# Nanobody edits at a loop-rich surface of bacterial serine acetyltransferase

The starting design is a 124-residue nanobody that sits mostly on loops of bacterial serine acetyltransferase. Nothing here is measured: all structures and outcomes are predicted.

Target: MSLKECFTLDIYSRTKNFPGFGFILKNLIFDPGYRVVVYYRLSIFFKRLQFLKLFFYLISKLIIIRLCRVPGVELRTQFDIGEDLKVYHPHDIVIGAGARVGKNVTIFNGVTLGARILKELDETQENLTRYPVVGDGVTIFSGAKIIGPVTVGNNSIVGANSVVNKSFPERSVIAGAPARLITIRKGGSQ

Starting nanobody: QVQLQESGGGLVQAGGSLKLSCTASGLTISDNILGWFRQIARKKREFVASIYPYVDYTNYLDSVKGRFIISRDDAKNTLYLQMNSLKPEDTAVYYCAALVTIEDDGPPTDKLYWGQGTQVTVSS

Here is the predicted structure of the unmutated complex.
């Protein structure tokens, strides 16, 4: 990921043309969701620089702590989040350490992707995640909690304040606490 | 009752290939996280590979990445592990596993089901 990509990876769905400097600056100033995602991308960029590694590691930590977590967005995942991440109302968001997030995902305020508290399991499963996997093109509305070793299939919609504690296939409309399948959407491009 | 049955193990020379199969009954594999583990003699079971439902995510132990390929056939309710470029260090009993979320009337819990294992032996 280049320095330029820190600003462009998450902006493509907002424009029909290649984004110019002015369009990027406008979104940095006026779109706090885009701004927080750019800070997240910059923290990764600096963390991965090989030259002056300690210095850039500290810069990365400063960005994450001051510019993301203090405003209330915790992007803790050890895995790369897919491109074109959209965040609306960037507060009270937690993406846990083992969570995986695809591309073109939209996340609103109050969303948690977290582990489930489980009975102690055999140590041999340490590489199996206890965190959710969110597929490409998923939209997660305000306050939804996606908890445990569950998968939300591509192009699904998770309704506000839902508690998702089981897996759902692609194009699912999911709502409730506990979440239930409301309907399966037809393929959107056809 | 959930049952997992492995097959396809055996003896192979270093550099060779094997394809392991795991057929499930009492469980629909398309809804669950599935994986392969292996146990080298007198050691703990170690994770080898996993495959996720409804998304195109797979995960591999670093030492097998690029050599092993996990896949599934939902119509046959069968999980596969294609093992290429085998090394003597890959000699182990290989187990398939399914992580199932159980929703009784209480809070959901997760249970890991195991097969009986199949021996893979890679000779020098």
């Amino acid at each position: 990921m280049s320095l330029k990509e820190c600003f462009t990876l998450d902006i493509y769905s907002r424009t029909k043309n290649f984004p110019g400097f002015g369009f990027i600056l406008k979104n940095l100033i006026f779109d706090p969701g885009y701004r927080v995602v750019v800070y997240y991308r910059l923290s990764i960029f600096f963390k991965r620089l090989q030259f002056l590694k300690l210095f850039f590691y500290l810069i990365s930590k400063l960005i994450i702590i001051r510019l993301c977590r203090v405003p209330g967005v915790e992007l803790r995942t050890q895995f790369d989040i897919g491109e074109d991440l959209k965040v609306y109302h960037p507060h009270d968001i937690v993406i846990g350490a083992g969570a995986r997030v695809g591309k073109n995902v939209t996340i609103f305020n109050g969303v948690t992707l977290g582990a489930r508290i489980l009975k102690e399991l055999d140590e041999t499963q340490e590489n199996l995640t206890r965190y959710p996997v969110v597929g490409d093109g998923v939209t997660i509305f305000s306050g939804a909690k996606i908890i445990g070793p569950v998968t939300v299939g591509n192009n699904s919609i998770v309704g506000a304040n839902s508690v998702v504690n089981k897996s759902f296939p692609e194009r699912s409309v999911i709502a409730g606490a506990p979440a239930r399948l409301i309907t399966i959407r037809k393929g959107g491009s056809q | 009752q959930v049952q997992l049955q492995e097959s396809g193990g055996g003896l192979v020379q270093a550099g060779g290939s094997l394809k392991l199969s795991c057929t499930a009954s009492g469980l629909t594999i398309s809804d669950n996280i599935l994986g392969w583990f292996r146990q080298i003699a007198r050691k703990k079971r170690e994770f080898v590979a996993s495959i996720y439902p409804y998304v195109d995510y797979t995960n591999y132990l670093d030492s097998v990445k690029g050599r092993f390929i996990i896949s599934r056939d939902d119509a046959k309710n069968t999980l596969y592990l294609q093992m290429n470029s085998l090394k003597p260090e890959d000699t182990a009993v290989y187990y398939c596993a399914a992580l199932v979320t159980i929703e009784d009337d209480g809070p959901p819990t997760d249970k890991l089901y195991w097969g009986q294992g199949t021996q893979v032996t890679v000779s020098s």

Numbering is sequential along each chain, with no antibody scheme. In CDR2, Tyr52 lies against target Thr129 and Val133, Pro53 against Thr151, and Tyr54 across Ser167, Phe168 and Pro169. Binder Ile33 and Leu99 meet target Pro149, while CDR3's Asp110 forms a salt bridge with target Arg116. Framework Phe37 and Phe47 cover the target's Gln125 to Leu128 stretch.

Each round edits the template, meaning the best design so far.

## The flanks of CDR2 and CDR3

Round 1's Asn59Glu and Glu103Asp are predicted to make the nanobody bind far worse. Asn59 in CDR2 only grazes target Arg100 and Asn127, and Glu103 in CDR3 only grazes Asn165 and Lys166. The variant has no reliable placement on the target, which such light contacts do not explain.

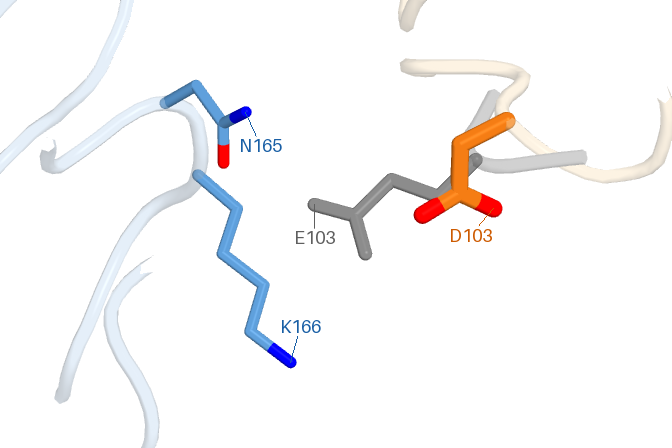
Glu103Asp laid onto the earlier pose near target Asn165 and Lys166, with the old side chain gray, the new one orange and target residues blue. The close-ups each come from a single predicted structure, whose polar contacts are dashed; the description keeps to bonds found in a majority of the models.

In round 2, Ser50Asn with Ile102Pro confers essentially no change in predicted binding. CDR2's Ser50 brushes target Leu128, whereas the longer asparagine hydrogen-bonds to its backbone. CDR3 position 102 has no lasting contact either way. The pose shifts and adds contacts without a net benefit, so the starting design stays.

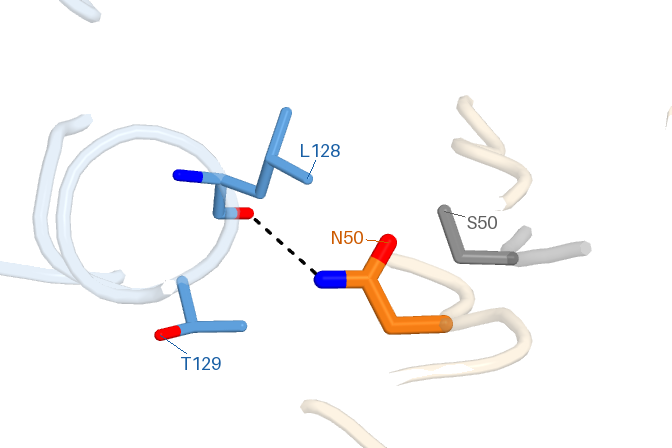
Ser50Asn beside target Leu128 and Thr129.

When Ile29Val and Tyr57Ser are modeled in round 3, the complex is stabilized. CDR1 position 29 makes no steady contact before or after. Tyr57 touches target Arg100 and Val133 and hydrogen-bonds to the Gly102 backbone, while serine keeps only Val133.

The pose shifts: binder Tyr52 gains a hydrogen bond to the target's Tyr131 backbone and contact with Pro149, and binder Phe37 reaches target Leu121. Removing the ring may let CDR2 settle better, though neither edit is tested alone. Both enter the template.

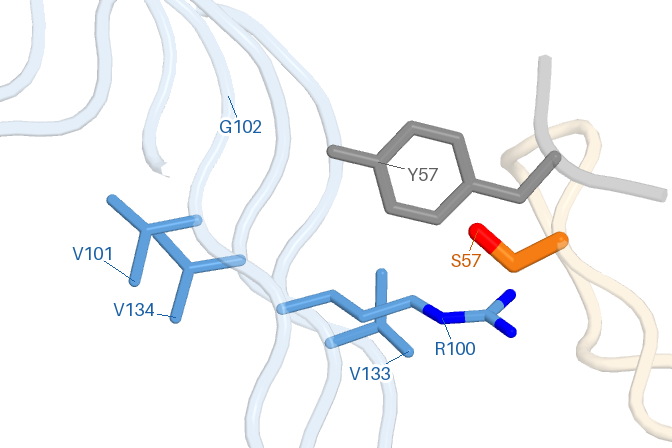
Tyr57Ser with target Arg100, Gly102 and Val133.

Round 4's Ser57Asn, Thr58Arg and Glu103Ile make predicted binding worse. Asn57 still meets target Val133, but Arg58 lacks the threonine's backbone hydrogen bond to target Arg100. Ile103 touches target Lys166 yet cannot replace the salt bridges that Glu103 makes with Lys166 and Arg180 in this template. Binder Tyr52 also leaves target Pro149 and Val150, so several losses could contribute.

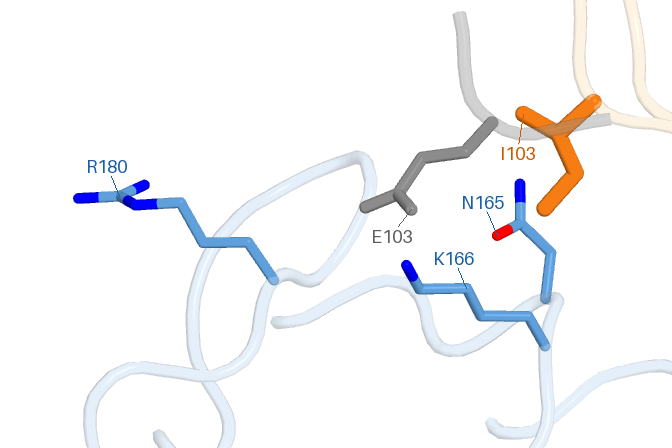
Glu103Ile near target Asn165, Lys166 and Arg180.

## CDR2 and its neighbors

Judged against the template, round 5's Tyr52Trp and Tyr54Gln confer greatly diminished predicted binding, leaving no dependable pose. Tyr52 hydrogen-bonds to the target backbone at Thr129 and Tyr131 while resting on Val133, Pro149 and Val150. Tryptophan may be too broad there, and glutamine lacks the ring that Tyr54 lays over target Phe168 and Pro169. Either could be responsible.

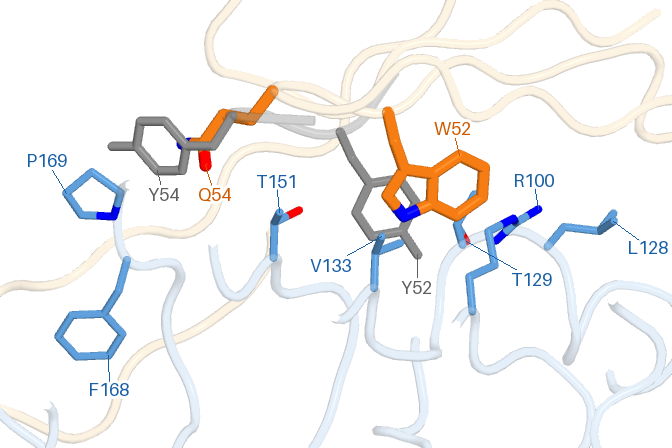
Tyr52Trp and Tyr54Gln among target Thr129, Val133, Thr151, Phe168 and Pro169.

Modeling Tyr54Arg with Asp110Glu in round 6 strongly destabilizes the complex, and no convincing pose remains. Arginine brings a charge to the uncharged target patch under Tyr54, while glutamate lengthens the binder's partner for target Arg116. Their effects cannot be separated here.

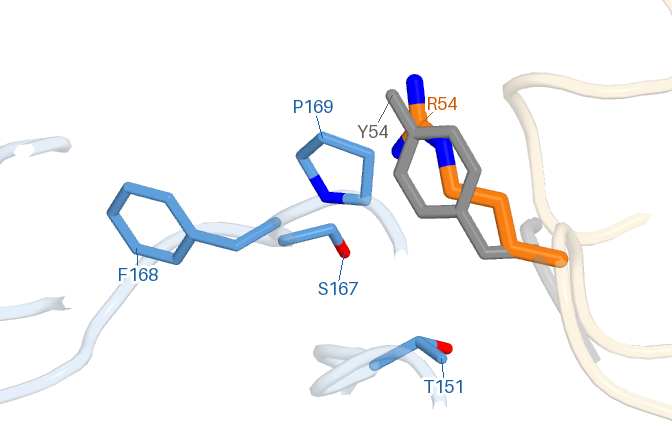
Tyr54Arg by target Thr151, Ser167, Phe168 and Pro169.

Ser57Arg, alone in round 7, is expected to make the nanobody bind worse. It trades contact with target Val133 for a place against target Arg100, bringing two positive charges together. The pose shifts, and binder Tyr52 loses its hold on target Tyr131, Pro149 and Val150. Repulsion plausibly adds to the cost of unseating Tyr52.

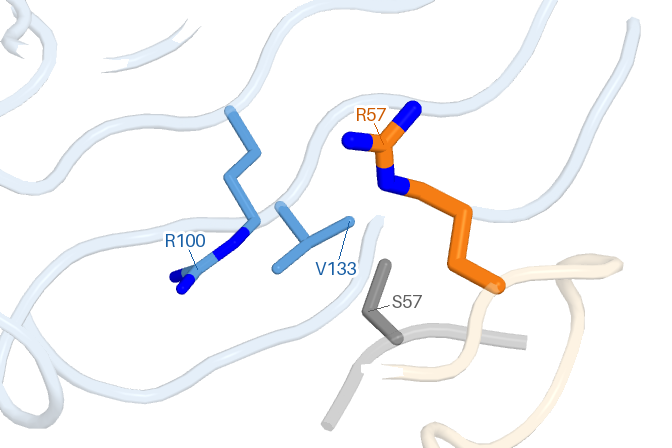
Ser57Arg with target Arg100 and Val133.

Round 8's Ile33Thr and Pro53Leu confer much weaker predicted binding. CDR1's Ile33 rests on target Pro149, but the more polar threonine only skims Thr151. Leu53 retains the backbone hydrogen bond to target Thr151 while losing proline's snug contact with it. The pose moves, again costing binder Tyr52 the same contacts.

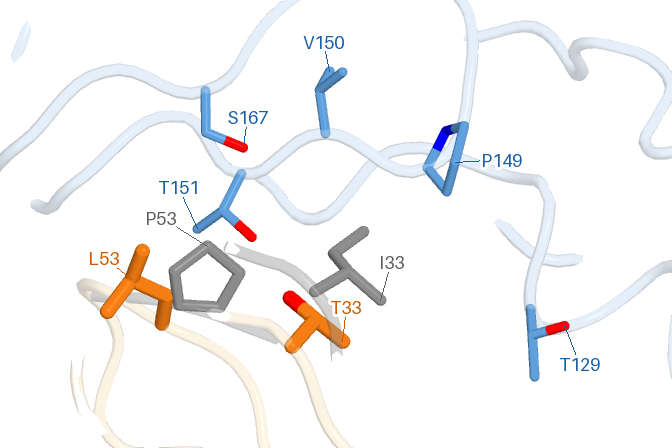
Pro53Leu and Ile33Thr around target Pro149, Thr151 and Ser167.

When Ser57Pro is modeled in round 9, the complex is destabilized. Proline touches target Arg100 instead of Val133, and binder Tyr52 again lets go of target Tyr131, Pro149 and Val150. Since proline is uncharged, the common problem at position 57 seems to be disturbance of Tyr52.

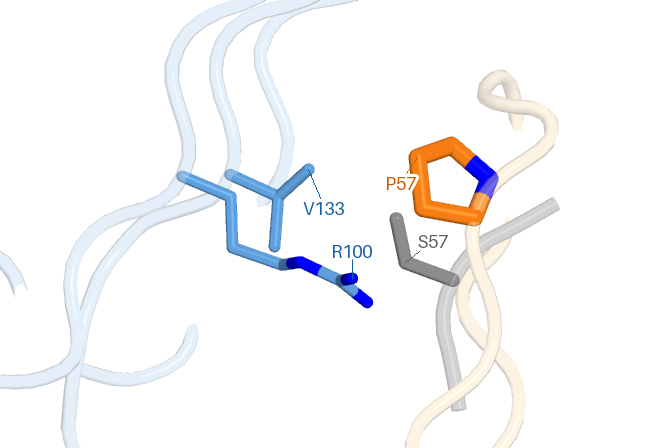
Ser57Pro between target Arg100 and Val133.

Round 10's Pro53Trp makes predicted binding far worse by itself, with no credible pose. Proline fits against target Thr151 and hydrogen-bonds to it through the backbone. A large indole probably cannot fit that space or preserve the loop's shape.

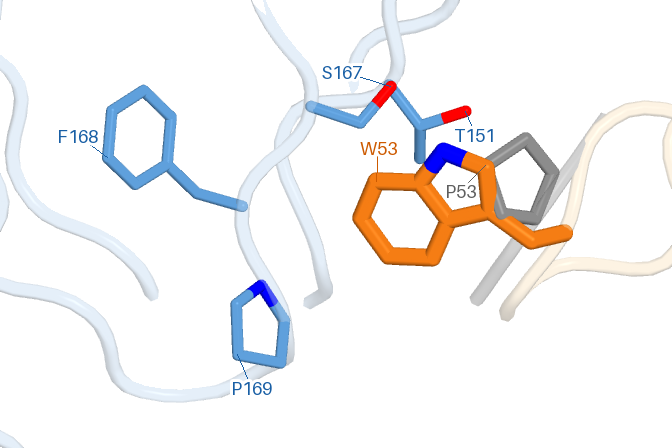
Pro53Trp laid onto the earlier pose near target Thr151, Ser167, Phe168 and Pro169.

Relative to the template, round 11's Tyr52Ile, Asn59Met and Pro108Ser sharply diminish predicted binding, and the nanobody finds no reliable position. Isoleucine cannot supply Tyr52's side-chain hydrogen bonding, and methionine is a poor substitute for Asn59, now bonded to target Arg100 and Thr129. CDR3 also loses the proline that meets target Asn165. No single edit can be blamed.

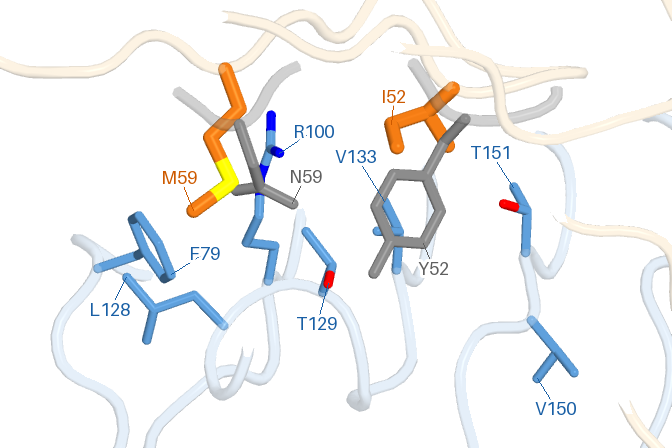
Tyr52Ile and Asn59Met near target Arg100, Thr129, Val133 and Val150.

With Ile33Leu, Tyr52Arg and Tyr54Phe modeled in round 12, the complex is about as stable as before. Leu33 keeps target Pro149 and adds Thr129. Arg52 preserves the hydrogen bonds to the target backbone at Thr129 and Tyr131, suggesting that reach and a donor group matter more there than a ring.

Phe54 still covers target Ser167, Phe168 and Pro169, so the hydroxyl looks dispensable, though Phe54's Thr151 contact and binder Pro53's hydrogen bond to that residue are gone. The template is unchanged.

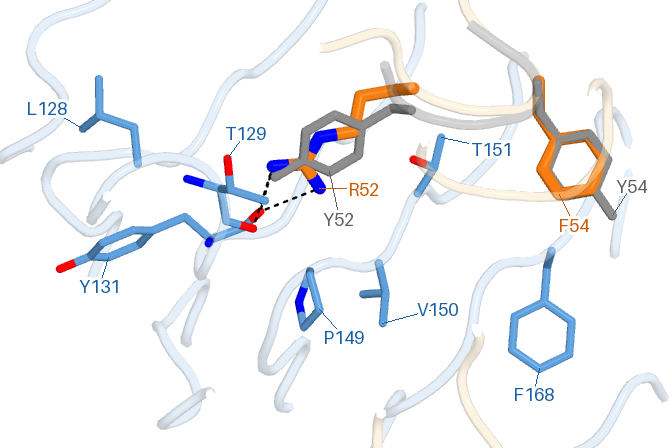
Tyr52Arg and Tyr54Phe with target Thr129, Tyr131, Pro149 and Phe168.

## CDR3 and the contacts around CDR1 and CDR2

Round 13's Asp105Gly is predicted to make the nanobody bind better. Neither residue holds a steady target contact at this CDR3 position, so contacts do not explain the gain. Glycine might let the loop adopt a more comfortable shape. The edit joins the template.

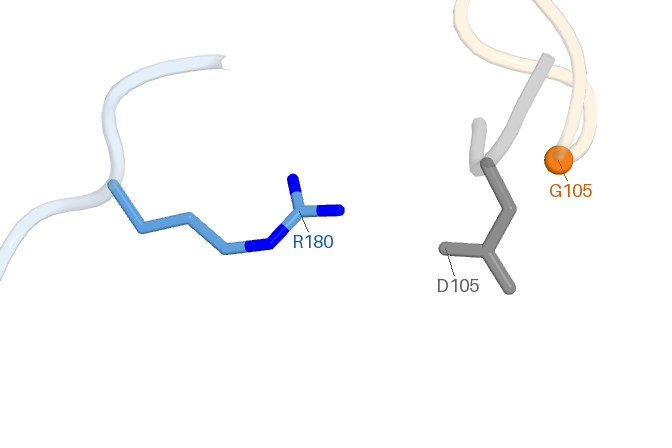
Asp105Gly with target Arg180.

Against this template, round 14's Ile33Val, Tyr52Leu and Glu103Asp confer far poorer predicted binding, with no trustworthy pose. Valine offers less surface to target Pro149, leucine cannot reproduce Tyr52's polar tip, and aspartate has less reach toward target Lys166. Any of these could matter.

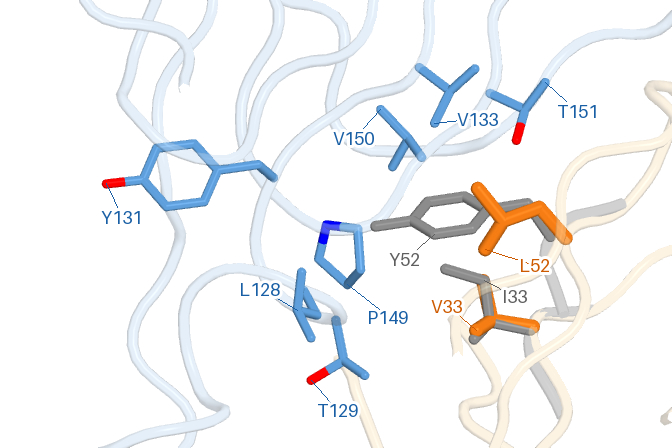
Tyr52Leu and Ile33Val near target Thr129, Tyr131, Val133 and Pro149.

When Asp110Ser is modeled in round 15, the complex is essentially unaffected. The salt bridge to target Arg116 becomes a hydrogen bond, and contact with target Leu118 disappears, as does binder Pro108's contact with target Asn165. The charge pair apparently contributes little overall. The template keeps Asp110.

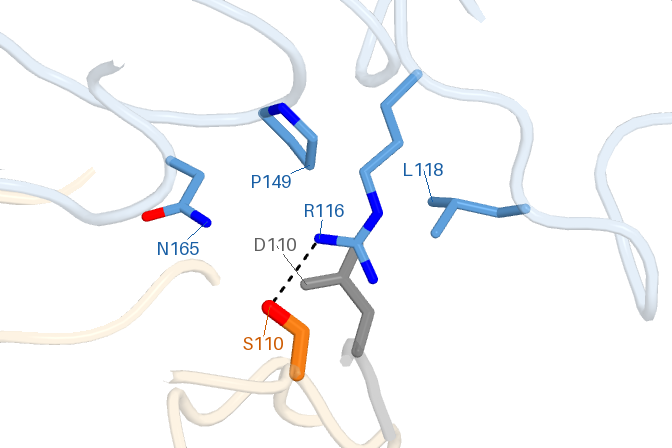
Asp110Ser near target Arg116 and Leu118.

Round 16's Ile33Lys, Ser50Gln and Pro53Glu make predicted binding much worse. Lys33 keeps target Pro149 and hydrogen-bonds to Thr151, and Glu53 bonds to target Thr151 and Ser167. Gln50, however, trades serine's hydrogen bond to target Thr129 for contact with Leu128.

The pose shifts, pulling binder Tyr52 off target Thr129 and binder Phe37 off target Leu121. The new bonds may not repay that shift or the cost of partly burying two charges.

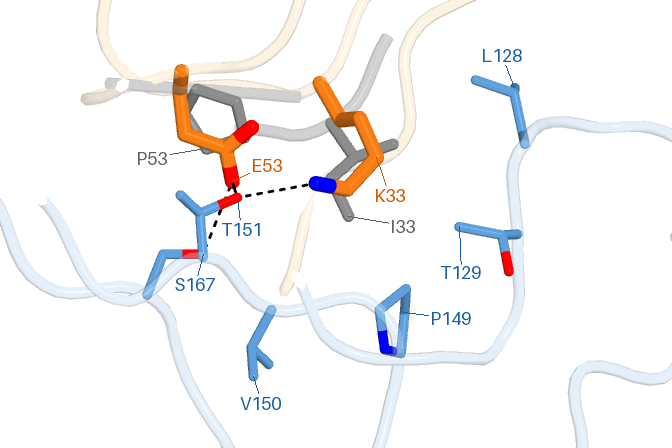
Ile33Lys and Pro53Glu around target Leu128, Pro149, Thr151 and Ser167.

Compared with the template, Tyr54Ala in round 17 greatly diminishes predicted binding and leaves no settled pose. A methyl group cannot span target Thr151, Ser167, Phe168 and Pro169. This isolated edit points to the ring as an anchor, consistent with the results for glutamine, arginine and phenylalanine.

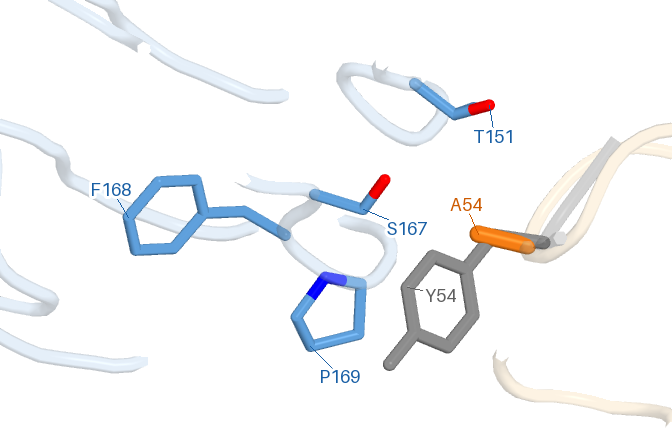
Tyr54Ala facing target Thr151, Ser167, Phe168 and Pro169.

Modeling Asp31Glu, Ser50Asn and Asp110Ser in round 18 stabilizes the complex. CDR1 position 31 only brushes target Ser167 with either side chain, and Ser110 keeps just a faint contact with target Arg116. Asn50 hydrogen-bonds to the target's Leu128 backbone, replacing serine's bond to Thr129.

Binder Phe47 moves from target Asn127 onto Gln125, Leu128 and Thr129, while binder Tyr52 releases Thr129. That reseating may explain the gain, but Ser50Asn and Asp110Ser each appeared in neutral rounds, so the credit belongs to the combination. All three edits are kept.

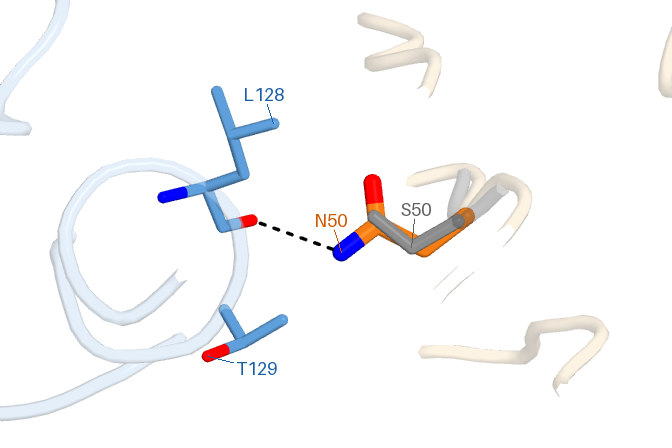
Ser50Asn alongside target Leu128 and Thr129.

## The whole interface

The best design is that of round 18, carrying Ile29Val, Asp31Glu, Ser50Asn, Tyr57Ser, Asp105Gly and Asp110Ser. It is predicted to bind far better than the start, with a confidently modeled interface.

Final nanobody: QVQLQESGGGLVQAGGSLKLSCTASGLTVSENILGWFRQIARKKREFVANIYPYVDSTNYLDSVKGRFIISRDDAKNTLYLQMNSLKPEDTAVYYCAALVTIEDGGPPTSKLYWGQGTQVTVSS

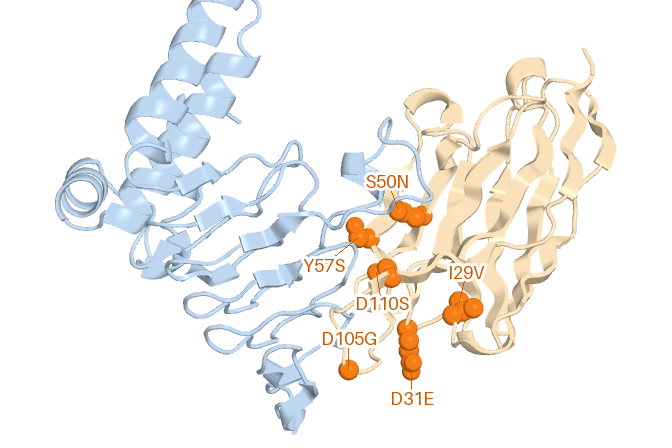
The whole final complex, with the target pale blue, the binder pale orange and side chains that differ from the start as orange spheres.

The predictions favor an interface centered on CDR2: an aromatic ring at 54 over target Phe168 and Pro169, proline at 53 against target Thr151, and a long hydrogen-bond donor at 52 reaching the target's Tyr131 backbone. Serine does best at 57, apparently by leaving Tyr52 well seated.

Around that center, they support isoleucine or leucine at 33 on target Pro149, asparagines at 50 and 59 bonded to the target's Leu128 backbone, and Glu103 facing target Lys166 and Arg180, though these rest on combined edits. Framework Phe37 and Phe47 cover target Leu121 and Leu128. Glycine is favored at 105, and 110 needs no charge.

The predictions argue against removing the ring at 54, adding bulk at 53, and placing arginine or proline at 57. Less conclusively, they also disfavor aliphatic residues or tryptophan at 52.